# Editing a nanobody against a BrnT family toxin

The target was a bacterial BrnT family toxin: MEIRFLYQGQHFIWNAEKAATNLLKHGISCQTACEIFFDPFVRLTEADDSGEKRAAALGLAEDWSLLFVVHLLREEDSIRIISARQATSHERKAYEEGE

The starting nanobody, numbered sequentially like the target, was: EVQLVESGGGLVQPGGSLRLSCAASGFTISSNLMSWVRQAPGKGLEWIGRINVVAFTYYNPSLKSLVTISRDNSKNTLYLQMNSLRAEDTATYYCARADRGSPGKARGEDIEYDYWGQGTTVTVSS

Predicted complex (target, then binder):
Amino acid sequence: MEIRFLYQGQHFIWNAEKAATNLLKHGISCQTACEIFFDPFVRLTEADDSGEKRAAALGLAEDWSLLFVVHLLREEDSIRIISARQATSHERKAYEEGE
Amino acid sequence: EVQLVESGGGLVQPGGSLRLSCAASGFTISSNLMSWVRQAPGKGLEWIGRINVVAFTYYNPSLKSLVTISRDNSKNTLYLQMNSLRAEDTATYYCARADRGSPGKARGEDIEYDYWGQGTTVTVSS
Repeated sequence: MEIRFLYQGQHFIWNAEKAATNLLKHGISCQTACEIFFDPFVRLTEADDSGEKRAAALGLAEDWSLLFVVHLLREEDSIRIISARQATSHERKAYEEGE
Repeated sequence: EVQLVESGGGLVQPGGSLRLSCAASGFTISSNLMSWVRQAPGKGLEWIGRINVVAFTYYNPSLKSLVTISRDNSKNTLYLQMNSLRAEDTATYYCARADRGSPGKARGEDIEYDYWGQGTTVTVSS
């Protein structure tokens, strides 16, 4: 089942069953995952696969947890959330040291 | 060498519209948090808004209905669209690149900027 969620003027979508699985596995709701896109310093990272159809965002949620969120941009300006997890210590170090 | 060059300012009548440009060199605009800031004559700096790496914008609430920030990655250029201009919008307009050394601390507060353009002046007068 597809969920459509409006957060701060941006539309997000996800599969309800996959979101429930992600929540059980990682403790992160898709609602919380949406928050990181509003982090001023969010980072956009790509998978190692050339021609990747998915993107990863690394950013802070409202509670300051650093999340790694796999997503797709759709032509309707909606963002599809695929999965979300807490950042690894390596990813956190990279985020905090910046560029 | 990092450079930011604003353009598109000038004289415009009240109620008019204007699009300002900020051409960047020495870095990629789409990989950085970018802001527009203005300074009216005899006044302090007033933050207008920002655009982050995922192209999400956030605006000063008092200006939100009047401005739109966008970018063209193929031209490495940031834009500020201003509509329904008033005399009080007379100012010098700057673009600025955020210093990554302050990531996420205040989610829009305490952001420092390491590079600024020279500014472009907009005068709203009949």

Nothing was measured in the lab: every structure was computed, and every outcome was judged from the predicted interface.

## Candidate 1: L33->W/D99->Y/R107->V

Compared with the starting design, the binder carrying L33->W/D99->Y/R107->V showed a large loss of predicted affinity. Originally, binder L33 lay against target P40 and F41, binder D99 grazed F41, and binder R107 hydrogen-bonded to the backbone of target L60. The candidate could not be placed reliably on the target, so its contacts were unknown. A bulky tryptophan may have crowded P40 and F41, but the three edits could not be judged separately.

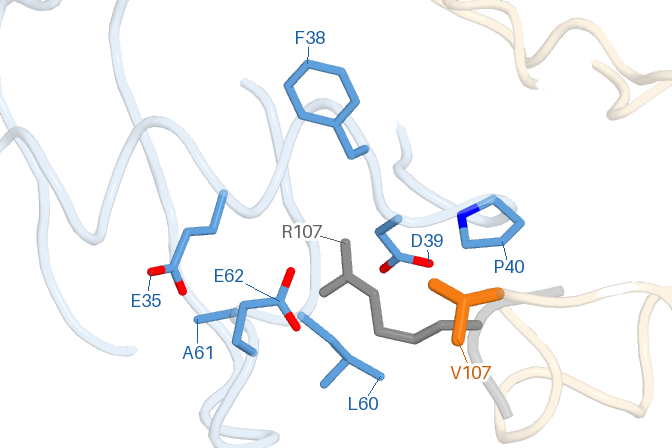
R107->V is shown on the earlier design's pose, with the old side chain gray, the new one orange, and target residues including L60, A61 and E62 blue. Throughout, dashed lines are the polar contacts of just the one model drawn; a bond that most other predictions lack is treated as absent in the text.

## Candidate 2: F56->G/D99->I/G104->P

With F56->G/D99->I/G104->P, the binder was predicted to bind worse. The ring of binder F56 had touched target Q10, F12, F37, F38 and I79, whereas glycine only brushed F37 and F38. Binder position 99 stayed marginal, and the new P104 met target Y95. Uncovering a largely hydrophobic patch was a plausible cost, although other contacts shifted too and no single edit could be blamed.

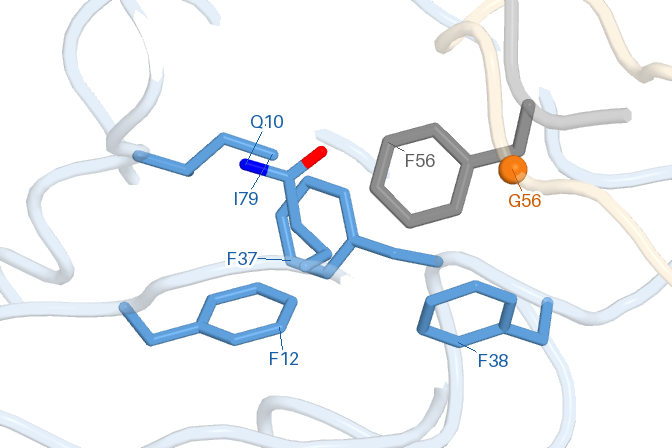
F56->G is shown with target Q10, F12, F37, F38 and I79.

## Candidate 3: R107->V

The predicted affinity conferred by R107->V alone trailed that of the starting design. Valine gave up the hydrogen bond to the target L60 backbone and found no lasting contact of its own. Elsewhere, binder R100 lost its hydrogen bond to target F41 and its packing against F41 and R43. This suggested that the long, polar arginine at 107 helped position the rest of CDR3, the binder's third binding loop.

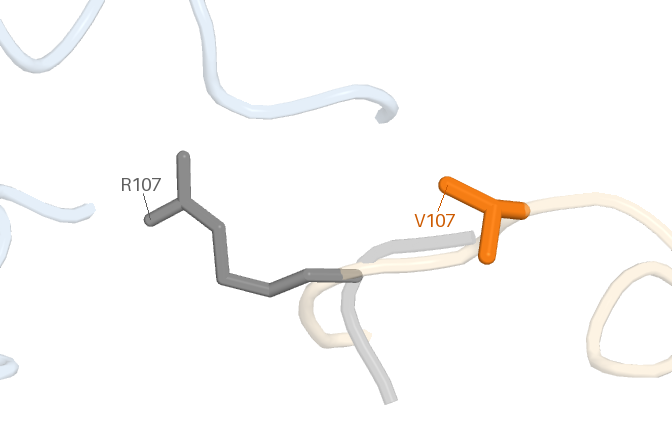
R107->V is shown with the old binder laid onto the new pose and no target residue near enough to draw.

## Candidate 4: G104->P

Put simply, G104->P was expected to leave the binder sticking about as tightly as before. Glycine had skimmed target L60 and W64, and proline skimmed F41 and W64. Binder R107 lost its hydrogen bond to L60, and binder I111 came away from target P40 and F41, so neither interaction seemed essential here. The result also pointed toward the other two edits as the source of candidate 2's loss. The proline was not carried forward from this candidate.

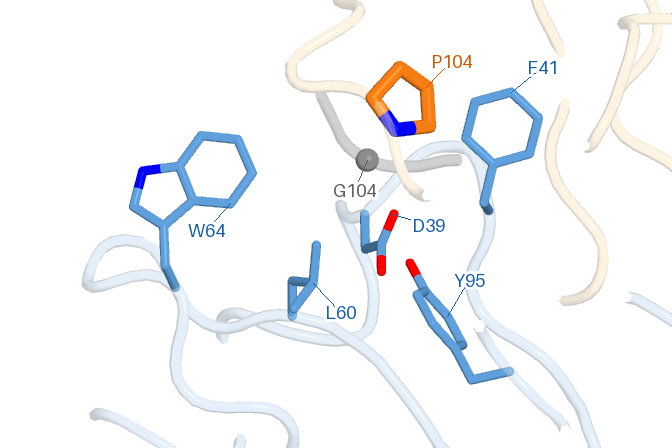
G104->P is shown with target D39, F41, L60, W64 and Y95.

## Candidate 5: R50->F

R50->F was likely a setback for predicted binding. Both side chains rested on target P40, but the surroundings changed: binder F56, R100 and P103 lost touch with target F12, R43 and Y95, respectively, while binder V53 gained contacts. Aromatic rings often pair well with proline, yet here the rigid ring may have seated the binder less comfortably than the flexible arginine did.

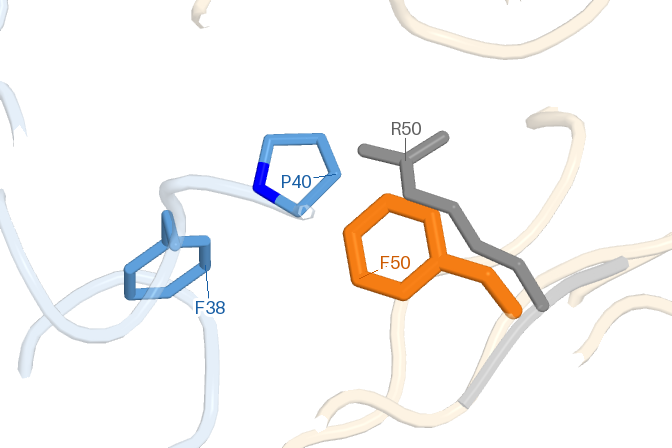
R50->F is shown with target F38 and P40.

## Candidate 6: L33->R

Against the starting design, still the best so far, the binder carrying L33->R showed a steep drop in predicted affinity. Leucine had supplied a nonpolar surface for target P40 and F41. With arginine, no trustworthy arrangement of the complex emerged. Burying a charge costs favorable interactions with water, and these two target side chains probably offered too little in return.

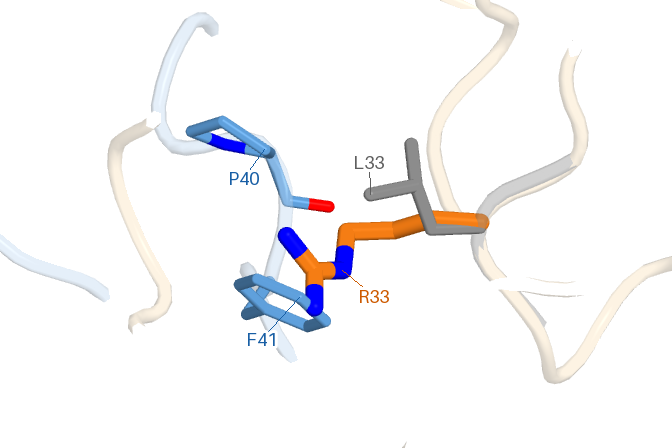
L33->R is shown on the earlier design's pose beside target P40 and F41.

## Candidate 7: L33->K

When L33->K was made, the binder was predicted to bind far worse. Again, leucine's packing against target P40 and F41 gave way to a complex too uncertain to interpret. Lysine is slimmer than arginine but also long and positively charged. Together, the two results suggested that this spot needed a nonpolar side chain that fitted closely.

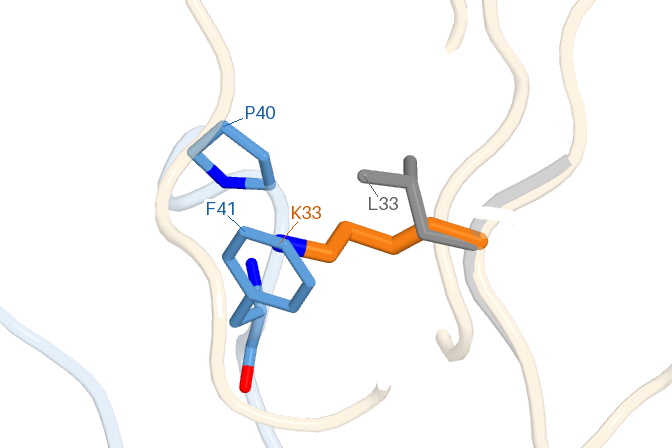
L33->K is overlaid on the earlier design's pose with target P40 and F41.

## Candidate 8: V53->A

The predicted affinity conferred by V53->A exceeded that of the starting design. Valine had leaned on target L44, while alanine sat against target V42. Binder R100 gained a hydrogen bond to the backbone of target Y95, although binder P103 left Y95 and binder R107 lost its bond to target L60. The smaller side chain in CDR2, the second binding loop, may have let the whole binder settle more favorably. This candidate became the best design so far.

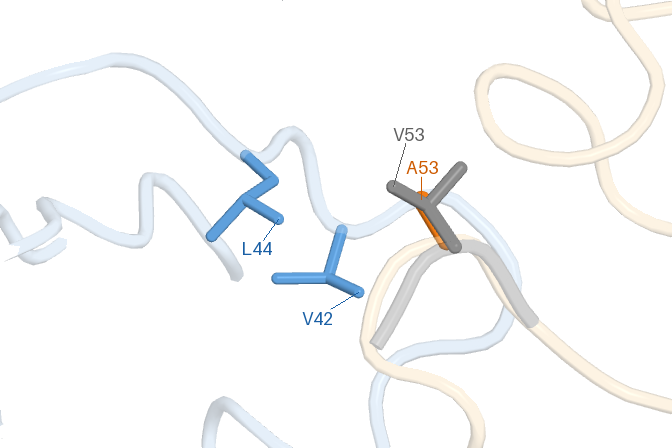
V53->A is shown with target V42 and L44.

## Candidate 9: K105->P

In short, K105->P left the modelled grip on the target about the same. Lysine had only grazed target W64, and proline packed against it. Proline can stack well on tryptophan, but an added contact need not bring a net benefit, and the contacts did not reveal why this one brought none. The edit was not kept.

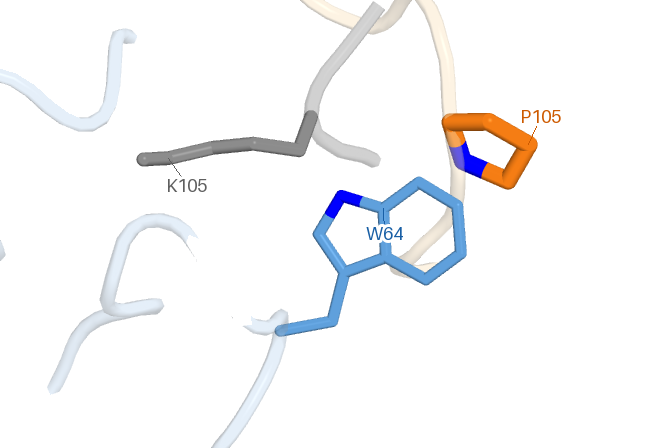
K105->P is shown beside target W64, with the old binder laid onto the new pose.

## Candidate 10: A98->G

A98->G was likely an improvement in predicted binding. Binder A98 had pressed against target F41, whereas glycine scarcely reached it, so the contacts alone did not explain the gain. Removing the methyl group may have given F41 more room, or allowed CDR3 a backbone shape that alanine disfavors. The edit joined V53->A in the best design so far.

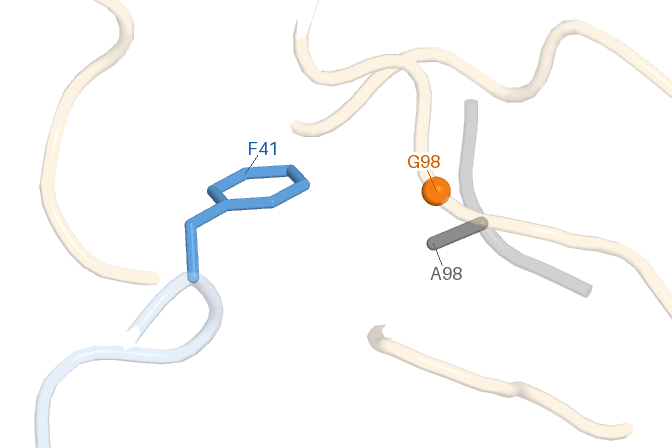
A98->G is shown with target F41.

## Candidate 11: G98->M

Relative to the best design so far, the binder carrying G98->M showed a large loss of computed affinity. Despite its length, methionine made no more than glancing contact with target F41. Meanwhile, binder A53 lost target V42 and binder R100 lost target R43. The order at binder position 98 was thus glycine, alanine, then methionine, suggesting that bulk here disturbed the fit nearby. Glycine stayed.

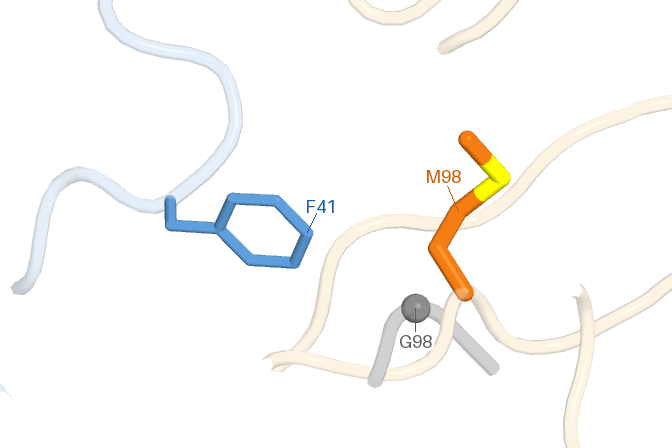
G98->M is shown with target F41.

## Candidate 12: F56->I/D99->A/G104->P

With F56->I/D99->A/G104->P, the binder was predicted to bind better. Binder I56 held on to target F37 and F38 while giving up Q10 and I79. Binder A99, like the aspartate before it, only brushed target F41. Binder P104 packed against target L60 and Y95, where glycine had merely skimmed W64.

Unlike candidate 2, this combination kept a hydrophobic side chain at 56, which may explain part of the difference. However, the residue at 99 and the parent design also differed, and G104->P alone had been neutral earlier, so no one edit earned the credit. All three were carried forward.

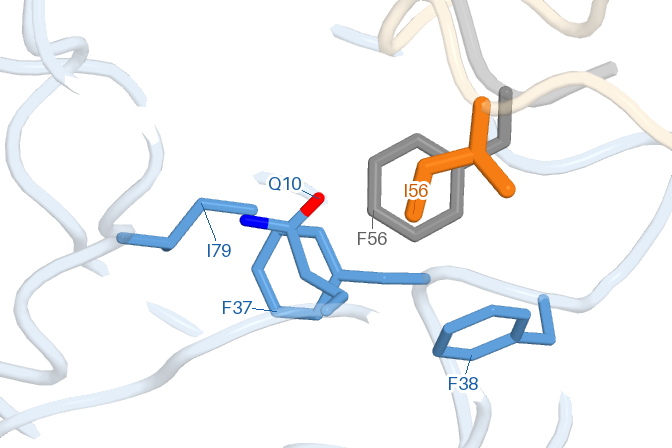
F56->I is shown with target Q10, F37, F38 and I79.

## Candidate 13: V54->A

The predicted affinity conferred by V54->A roughly equalled that of the best design so far. Valine had touched target F37, V42 and L44, and alanine retained only F37, while binder I56 picked up target Q10. Either that shift compensated, or the lost contacts had contributed little. Valine was retained.

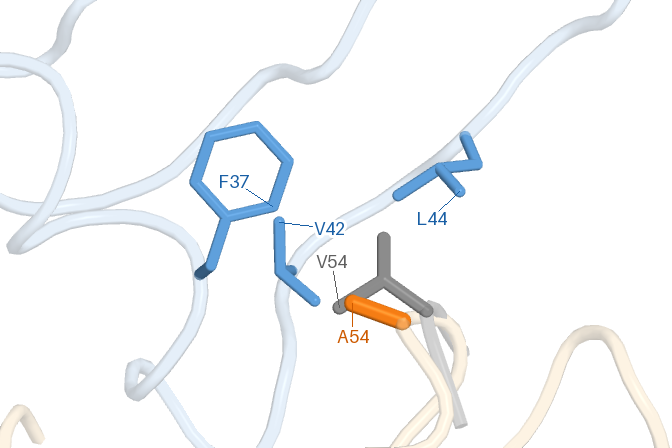
V54->A is shown with target F37, V42 and L44.

## Candidate 14: N32->H

Put simply, N32->H was predicted to make the binder stick much as before. Asparagine had lightly touched E99, the target's last residue, and histidine made no consistent contact. Although next to L33 in the binder's sequence, this position appeared to lie at the edge of the interface, where a swap mattered little. N32 stayed.

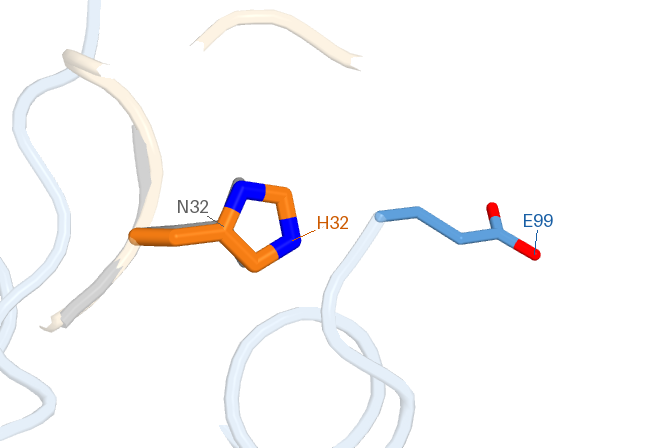
N32->H is shown with target E99.

## Candidate 15: N52->L/K105->M/I111->M

N52->L/K105->M/I111->M was likely a major setback for predicted binding, and it yielded no dependable model of the complex. Binder N52 had hydrogen-bonded to the backbone of target F37 and D39 while nestling against P40 and V42. Binder K105 had grazed target W64, and binder I111 had rested on P40 and F41. Leucine is close to asparagine in size, but its side chain cannot form hydrogen bonds. That made N52->L a natural suspect, though it was never tested alone.

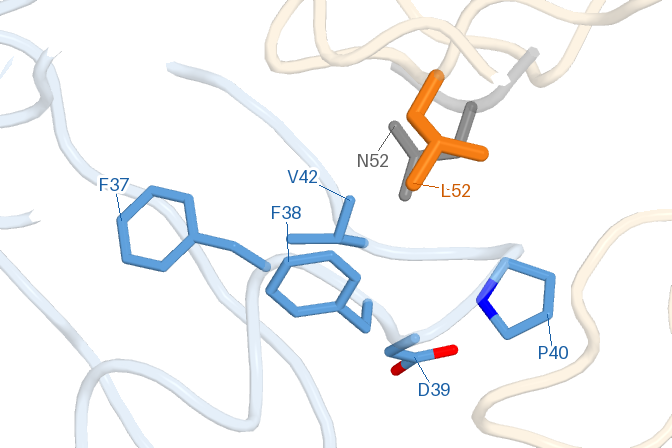
N52->L is shown with target F37, F38, D39, P40 and V42.

## Candidate 16: L33->V/V54->I/R97->G

Compared with the best design so far, the binder carrying L33->V/V54->I/R97->G showed a sharp loss of predicted affinity. Binder V33 and I54 touched the same target residues as their predecessors, and G97 lost only a faint contact with target E99. The clearer change was at binder R100, which lost its hydrogen bond to target F41 and its packing on F41 and R43, while binder A99 moved against F41. The edits may have rearranged CDR3, but their shares could not be separated. None was kept.

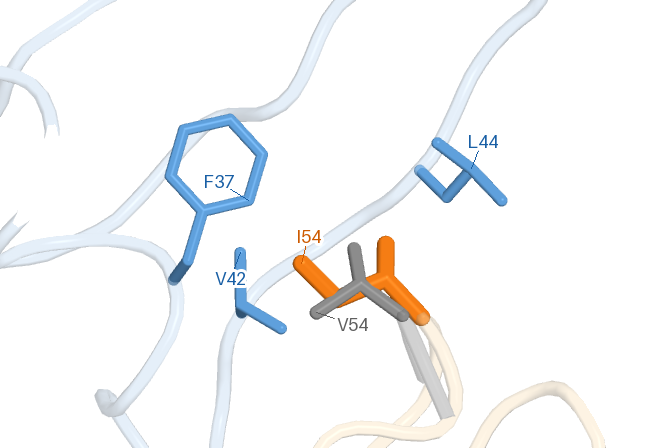
V54->I is shown with target F37, V42 and L44.

## The final design: V53->A/F56->I/A98->G/D99->A/G104->P

Candidate 12 was the best overall, with a confidently modelled interface and far better predicted binding than the start.

Its sequence was: EVQLVESGGGLVQPGGSLRLSCAASGFTISSNLMSWVRQAPGKGLEWIGRINAVAITYYNPSLKSLVTISRDNSKNTLYLQMNSLRAEDTATYYCARGARGSPPKARGEDIEYDYWGQGTTVTVSS

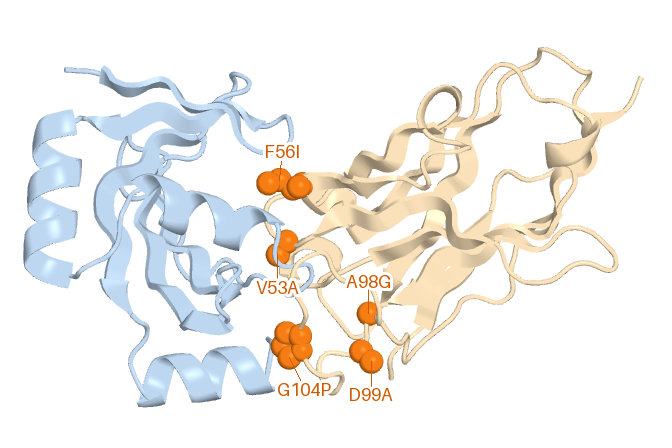
The final complex is shown with the target pale blue, the binder pale orange, and side chains that differ from the start as orange spheres.

## What this target wants from a binder

The predictions favored a close fit around the target's stretch from F37 to L44, with nonpolar cover for its hydrophobic side chains and polar partners for its backbone. Binder L33 and I111 covered target P40 and F41, and binder R50, preferred over phenylalanine, also rested on P40. Hydrophobic I56 covered target F37 and F38, while either valine or alanine served at binder position 54.

The favored polar residues were binder N52, bonded to the backbone of target F37 and D39, and binder R100, bonded to that of target F41 and Y95. R100 was never edited, so its importance was inferred from its contacts. Arginine was also preferred over valine at binder position 107, where it ended in a salt bridge with target E62. Nearby, binder P104 lay against target L60 and Y95.

Small side chains did best at two binder positions, alanine at 53 and glycine at 98. The predictions argued against a positive charge at 33 and bulk at 98. Less certainly, because the evidence came from combined edits, they also argued against resizing L33, removing the side chain at 56, or giving up the hydrogen bonds of N52.